The target is an anti-sigma factor antagonist from Bacillota, possibly a single domain of the full protein. The site lies near its N terminus, where the edge of a β-strand runs beside a helix.

Target sequence: MPLTVKKQGEKLVASIRGDIDHHSALALRNAIDEAISRFRSKTLVLDFSEVTFMDSSGVGLVLGRYRNICAYGGELELRGLSLRHMKIMKLSGIEKIAKIKGGEENVKAAK

The starting binder is a 126-residue nanobody (VHH): DVQLVESGGGLVQAGGSLRLSCAASGFTFSPIYEYWGRQAPGKGREWVSGIRVSSGATAYASSVKGRFTISRDNAKNTLYLQMNNLKPEDTALYYCVKIFVNDGDDPNEGIIVLYWGQGTQVTVSS

Predicted starting complex, target first:
């Protein structure tokens, strides 16, 4: 399952494709953490637009990345969540730690 | 297209040894972190051992410490896992994961990319 991490201005965008489950979460975590360590961008974006399935491993992935980006004062943003996946994230309290963009018009200004 | 190919698996008696290899075909990006995972029948995937390419720093799961050794041949860009004193509970599909940094000058390519291999079967009989 590929992951691509790209720098877009002051944002580091991790685009995840396929399933997020116990099988894939380790590889995703390691790759995203390496990108955080190398580039230390002000904002980490996790883009779920091409995620086909997500279980509770997705919440853990978000929480772990929040801890890592907060270590140097960065911010976390989630994009492209389906309505179902957004509900899972909100029930887990993720909106308290990350800006969630999904299920809304994709017209908000980028930084 | 990039492929990771594992080899060196097989059937071995308990107490035996195997050496796994993982090579990438047609790849020119710089590797930064490489690791072995395994998946036993009916179980989730388990991280086994990892190596940071620049420093050579290694880490191991507690279940394999002292028995398994991760290494790489930098000239061949090949990842290895030496498995000694194998136990029936080591039976699994072993797969490698490689994380690469890409030159950030191409807007159509990611700056960090991840690839998985198909895996090689290790079966340890009692």

Each chain is numbered sequentially, without an antibody numbering scheme. All structures here are modeled, and the effects on binding are computed estimates that have not been tested by experiment.

In the starting model, I111 and I112 of the binder's CDR3 form backbone hydrogen bonds with target V5 on the strand. Binder Y33, Y35, I99 and L114 lie along the helix around target A27, N30 and A31, and binder R52 forms a salt bridge with target E34. Each mutant is made from, and compared with, the parent sequence, meaning the best design so far.

Given P107Q/I112V/L114Q in CDR3, predicted binding to the target drops. In the parent, the P107 backbone hydrogen-bonds to target K6, I112 sits among target V5, A31, A35 and F39, and L114 covers target A27 and A31. The mutant cannot be placed reliably, so its contacts are unknown. A shorter valine and a polar glutamine plausibly suit this nonpolar surface less well.

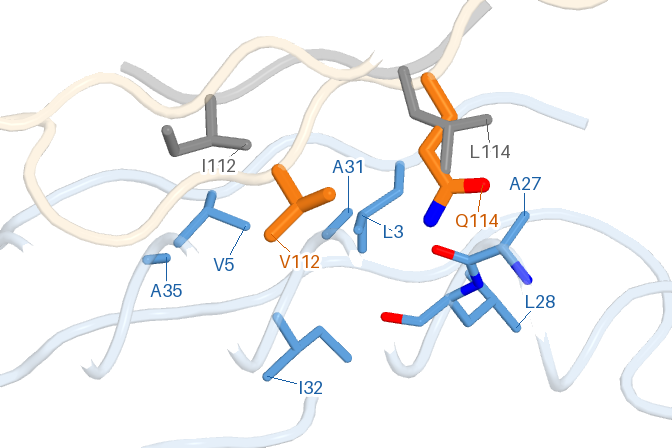
I112V and L114Q laid onto the parent's pose near target V5, A27, A31 and A35, with old side chains in gray, new ones in orange and target residues in blue. Here and below, any dashes link polar atoms that lie close in one sampled model; the discussion ignores those that don't recur across predictions.

Within the binder's CDR1, the Y33W change greatly increases predicted affinity. Both rings rest against target N30, and the larger indole may cover that part of the helix better. Nearby, binder Y35 moves its hydrogen bond from the target A27 backbone to N30, and framework R45 gains a salt bridge with target D21. Binder L114 and W116 lose contact with target A31 and A27, respectively. This mutant becomes the parent sequence.

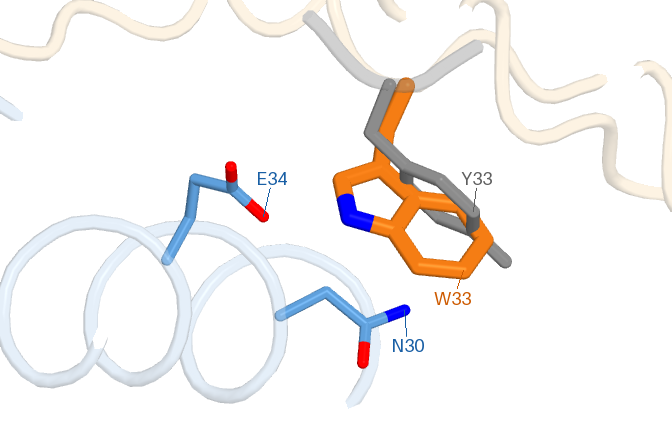
Y33W beside target N30 and E34.

With W33R/S54D/N102D, one mutation in each CDR, the binder is expected to bind far less avidly. No dependable model of the complex emerges. Neither S54 nor N102 has a lasting target contact in the parent, so suspicion falls on replacing the flat indole at target N30 with a flexible, charged arginine, although that mutation is not tested alone.

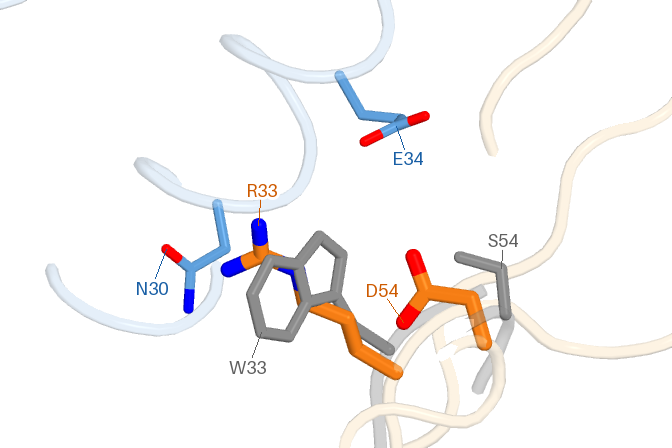
W33R and S54D, shown with target N30 and E34.

For R52F/G110S/V113I, the computed result is a large loss relative to the parent sequence, and the binding mode is unresolved. Phenylalanine cannot keep the salt bridge from R52 in CDR2 to target E34. In the parent's CDR3, G110 skims target T4, V5 and K6, while V113 contacts target M1. Either the lost charge pair or the added bulk beside the strand could be responsible.

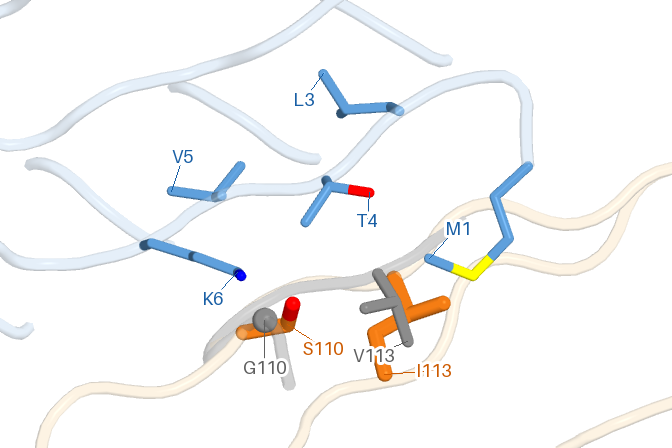
G110S and V113I along target M1, T4, V5 and K6.

Given I111T/I112M, modeled binding drops sharply. Both CDR3 isoleucines pair with the target V5 backbone in the parent, with I111 also contacting target K6 and F39, and I112 reaching target A31 and A35. The mutant has no trustworthy pose. Methionine lacks the β-branch that favors an extended backbone, and threonine offers less nonpolar surface, but this pair alone cannot separate the two effects.

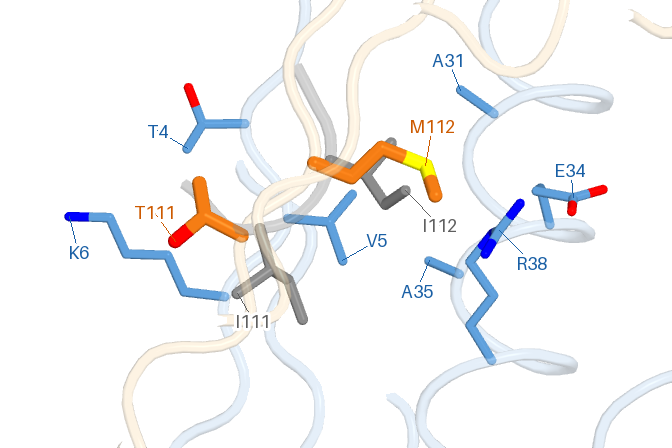
I111T and I112M near target V5, K6, A31 and A35.

The F100W/I111T change in CDR3 leaves predicted affinity about the same. Neither aromatic residue at binder position 100 keeps a contact with the target. T111 only grazes target T4, V5, K6 and F39, without the backbone bond that isoleucine made, and binder N108 loses a backbone hydrogen bond to target K6. Isoleucine thus seems dispensable at 111, which points toward I112M in the previous mutant. The parent sequence is kept.

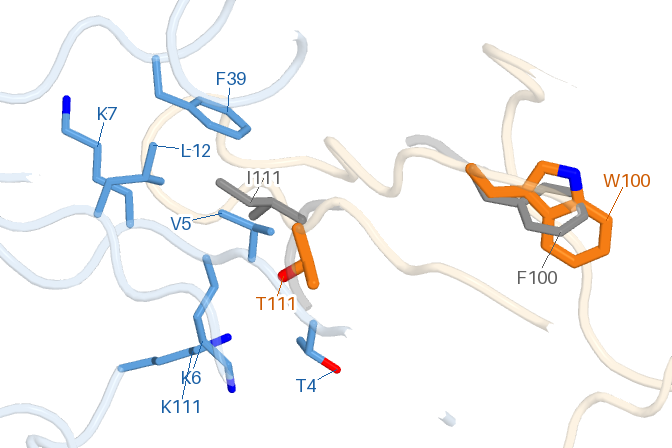
I111T and F100W, shown with target T4, V5, K6 and F39.

With Y35D/I112R/Y115F, the binder is predicted to hold the target much less tightly, and its placement becomes uncertain. Aspartate removes the CDR1 ring that contacts target A27 and hydrogen-bonds to N30. Arginine brings a charge to the nonpolar patch of target V5, A31 and A35. Both look more disruptive than removing the hydroxyl from Y115, which lies against target M1.

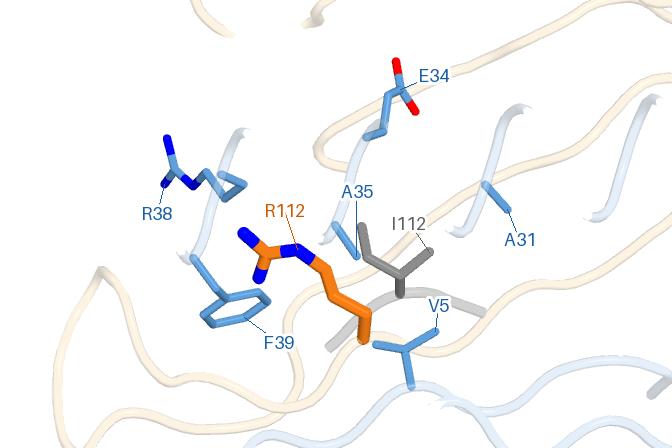
I112R among target V5, A31, A35 and F39.

For I99L/I111T/Y115G, all in CDR3, the prediction is a gain over the parent sequence. L99 keeps the contact with target A31 and exchanges N30 for E34. T111 lies against target T4 and K6 without the backbone bond to V5. G115 leaves only a glancing contact with target M1 and P2, and framework V2 now meets M1, perhaps using room freed by the tyrosine. Binder W33 gains target A31 and binder I32 gains target R38, while binder Y35 loses its hold on target A27 and N30. The benefit may come from this repacking, and no single mutation can be credited. All three are carried forward.

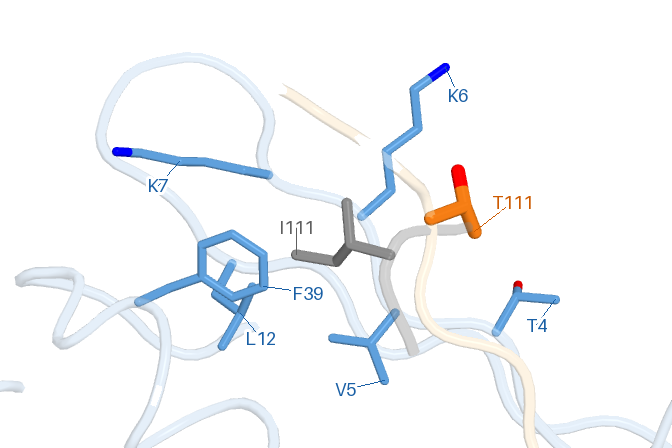
I111T beside target T4, V5, K6 and F39.

Given L99H/L114V, predicted binding falls steeply. In the current parent, L114 nestles among target P2, L3, A27, L28 and A31 and pairs with the L3 backbone. Valine may be too short to fill that hollow, while histidine puts a polar ring where L99 meets target A31 and E34. The mutant's pose is too uncertain to check either idea.

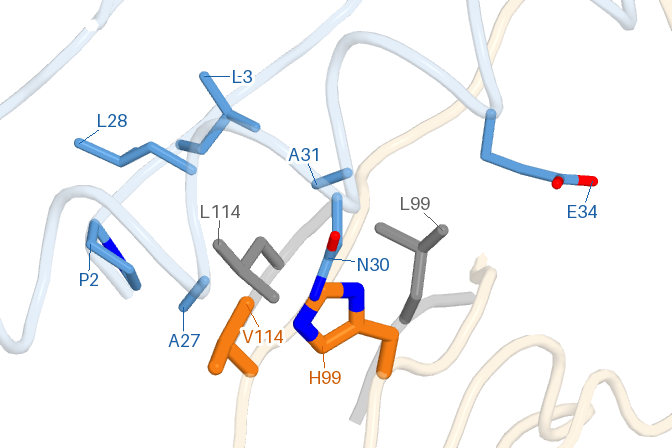
L114V and L99H with target L3, A27, L28, A31 and E34.

On its own, the L114T change greatly decreases predicted affinity, again leaving no reliable complex. This isolates position 114 as important. Threonine is shorter, β-branched and polar, so it probably cannot reach as far toward target L3, A27 and L28, and its hydroxyl is a poor match for their hydrocarbon side chains.

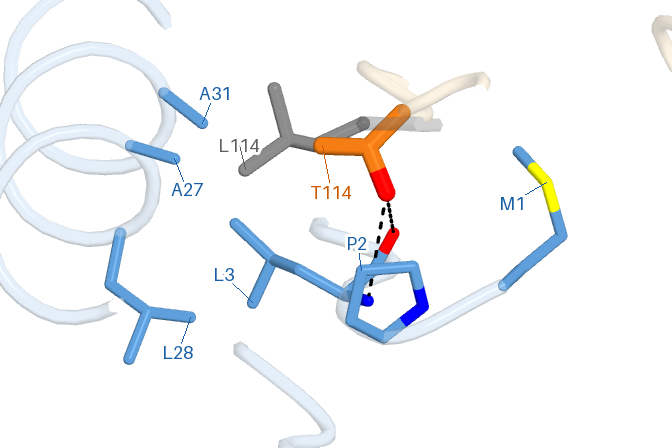
L114T among target P2, L3, A27, L28 and A31.

With I32V/L99I/T111S, the binder is expected to bind far more weakly. In CDR1, V32 keeps target E34 but no longer reaches R38. I99 returns to target N30 and A31, and S111 keeps target K6 but loses T4. Binder W33 and L114 both come away from target A31. New contacts from binder Y35, V101 and I112 to target A27, R38 and V5, respectively, apparently do not make up for these losses.

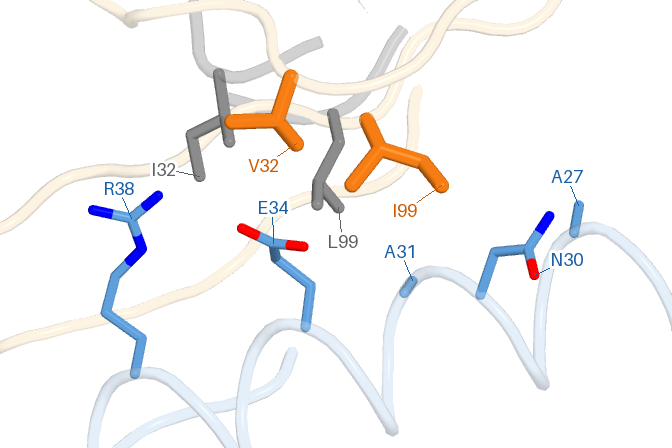
L99I and I32V along target N30, A31, E34 and R38.

For L99M/T111S/V113Y, the modeled result is a loss relative to the parent sequence. M99 still meets target A31 and E34, and Y113 still meets target M1 and T4. S111 gives up target T4 and binder V2 leaves target M1, although binder G110 gains a backbone hydrogen bond with target K7. These mixed changes do not clearly explain the loss.

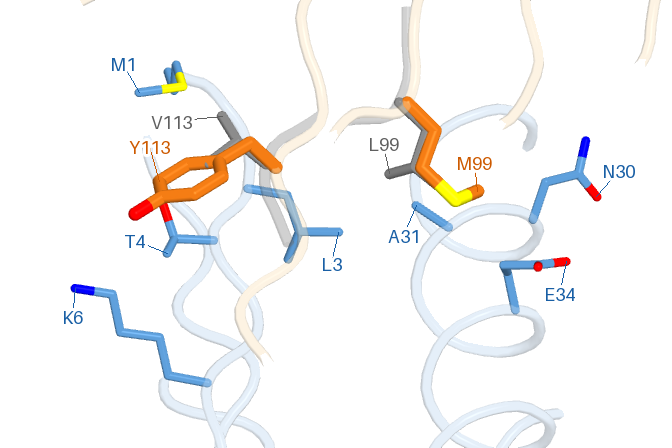
V113Y and L99M with target M1, T4, A31 and E34.

Given F100W/N102D in CDR3, predicted binding rises. F100 contacts target M1 in this parent and W100 does the same, while residue 102 has no persistent target contact before or after. The contacts therefore leave the gain unexplained. The broader ring may cover the methionine better, an opportunity it seemed to lack in F100W/I111T, or aspartate may act through the loop's shape or charge. Both mutations join the parent sequence.

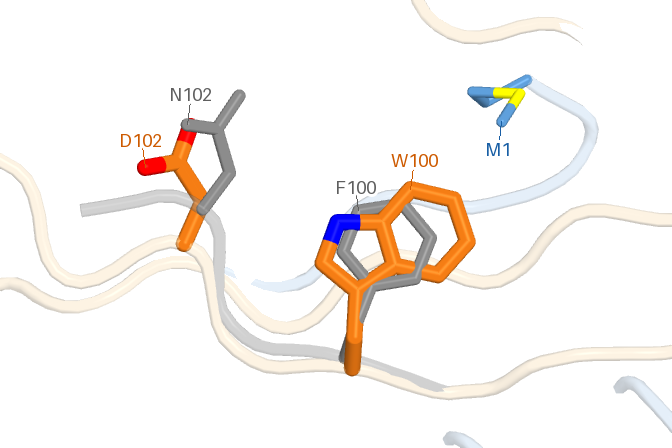
F100W and N102D, shown with target M1.

The R52K/N108G change strongly decreases the binder's predicted affinity, and no convincing pose is found. Lysine keeps the positive charge but may not reproduce arginine's reach and hydrogen-bond geometry at target E34. N108 only brushes target K7 and F39 in the parent, yet a glycine there could loosen CDR3.

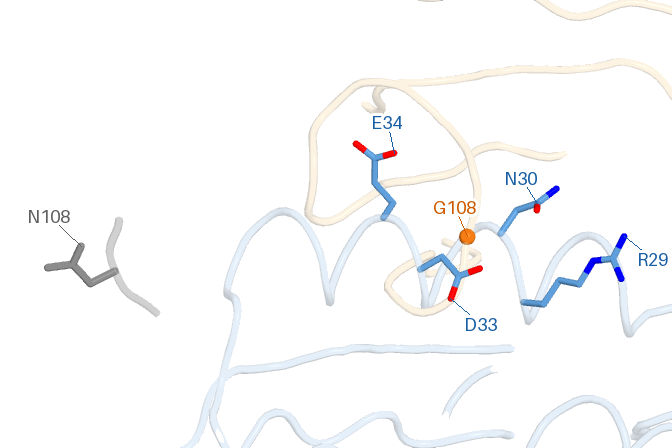
N108G laid onto the parent's pose, with target R29, N30, D33 and E34.

With I32F in CDR1, the binder is predicted to bind much less avidly. Isoleucine lies against both target E34 and R38, whereas phenylalanine retains only E34. The smaller valine also lost R38, which suggests that this position depends on shape as well as on nonpolar character.

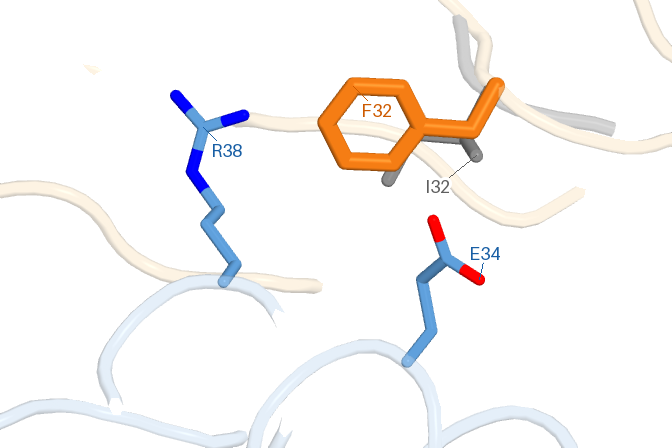
I32F beside target E34 and R38.

For L99P, the computed result is a large loss against the parent sequence, with no settled binding mode. Proline removes the side chain that reaches target A31 and E34. It also restricts the backbone and lacks an amide hydrogen, so it may distort the base of CDR3.

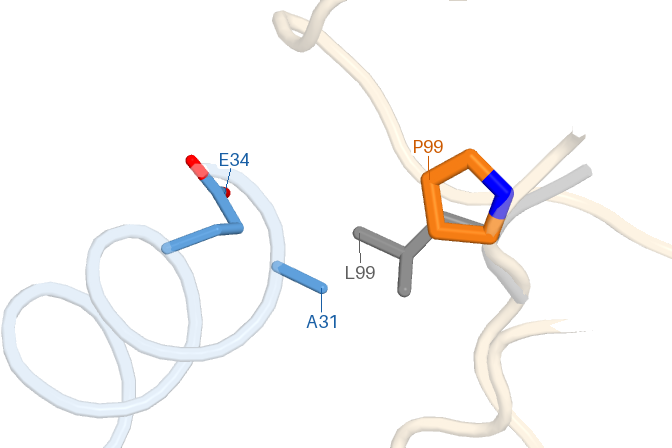
L99P beside target A31 and E34.

Given Y35R/V101T/N108W, predicted binding drops a long way. The parent's contacts here are all marginal: Y35 with target A27, V101 with target R38, and N108 with target K7 and F39. Losing them would hardly explain the result, and the mutant cannot be positioned with confidence. The new charge in CDR1 or the bulky ring in CDR3 may disturb neighboring residues.

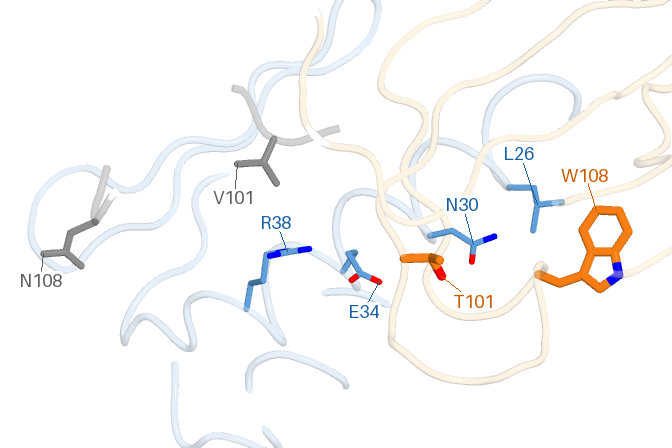
N108W and V101T laid onto the parent's pose, with target L26, N30, E34 and R38.

The W33N/V101Q/L114Y change greatly lowers predicted affinity and leaves the complex poorly defined. Asparagine lacks the broad surface that W33 lays over target N30 and A31, and tyrosine may be too large for the hollow that L114 fills between target L3 and the helix. V101Q alters only a faint contact with target R38, though its share cannot be separated.

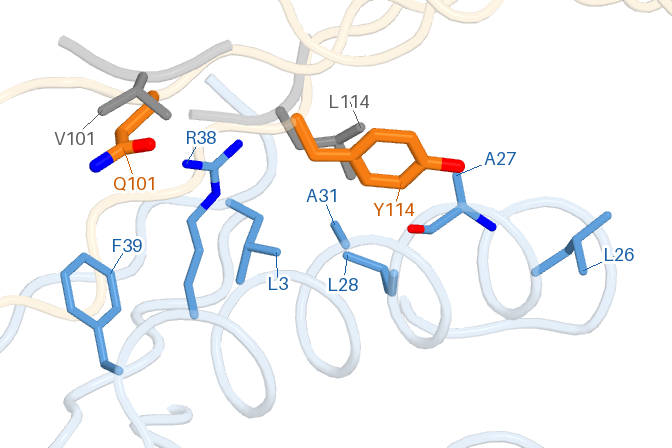
L114Y and V101Q laid onto the parent's pose near target L3, A27, L28, A31 and R38.

The best design overall carries Y33W/I99L/F100W/N102D/I111T/Y115G. It is predicted to bind far better than the starting nanobody, with moderate confidence in the modeled interface.

Final sequence: DVQLVESGGGLVQAGGSLRLSCAASGFTFSPIWEYWGRQAPGKGREWVSGIRVSSGATAYASSVKGRFTISRDNAKNTLYLQMNNLKPEDTALYYCVKLWVDDGDDPNEGTIVLGWGQGTQVTVSS

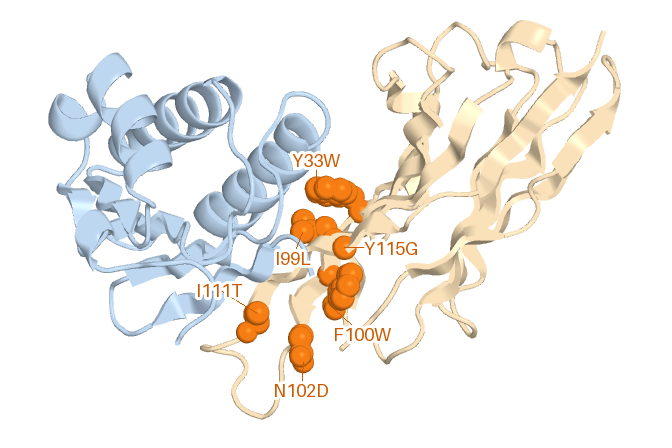
The whole final complex, with the target in pale blue, the binder in pale orange and the side chains that differ from the start as orange spheres.

Against this target, the predictions favor a CDR3 that pairs with the exposed strand and fills the space beside the helix with aliphatic side chains. Binder I112 bonds to the target V5 backbone and contacts A35 and F39, while binder L114 bonds to the target L3 backbone and contacts A27, L28 and A31. Along the helix, the models prefer tryptophan at binder position 33 over target N30 and A31, and isoleucine at 32 against target E34 and R38. Leucine at 99 and arginine at 52, both meeting target E34, are also favored, though mostly on evidence from combined mutations. Binder V2, W100 and V113 supply nonpolar cover for target M1.

Binder position 111 accepts threonine, and 115 can do without its ring. The changes to avoid are polar, charged or differently shaped side chains at 112 and 114, loss of the aromatic ring at 33, phenylalanine at 32, proline at 99, and probably any replacement of R52.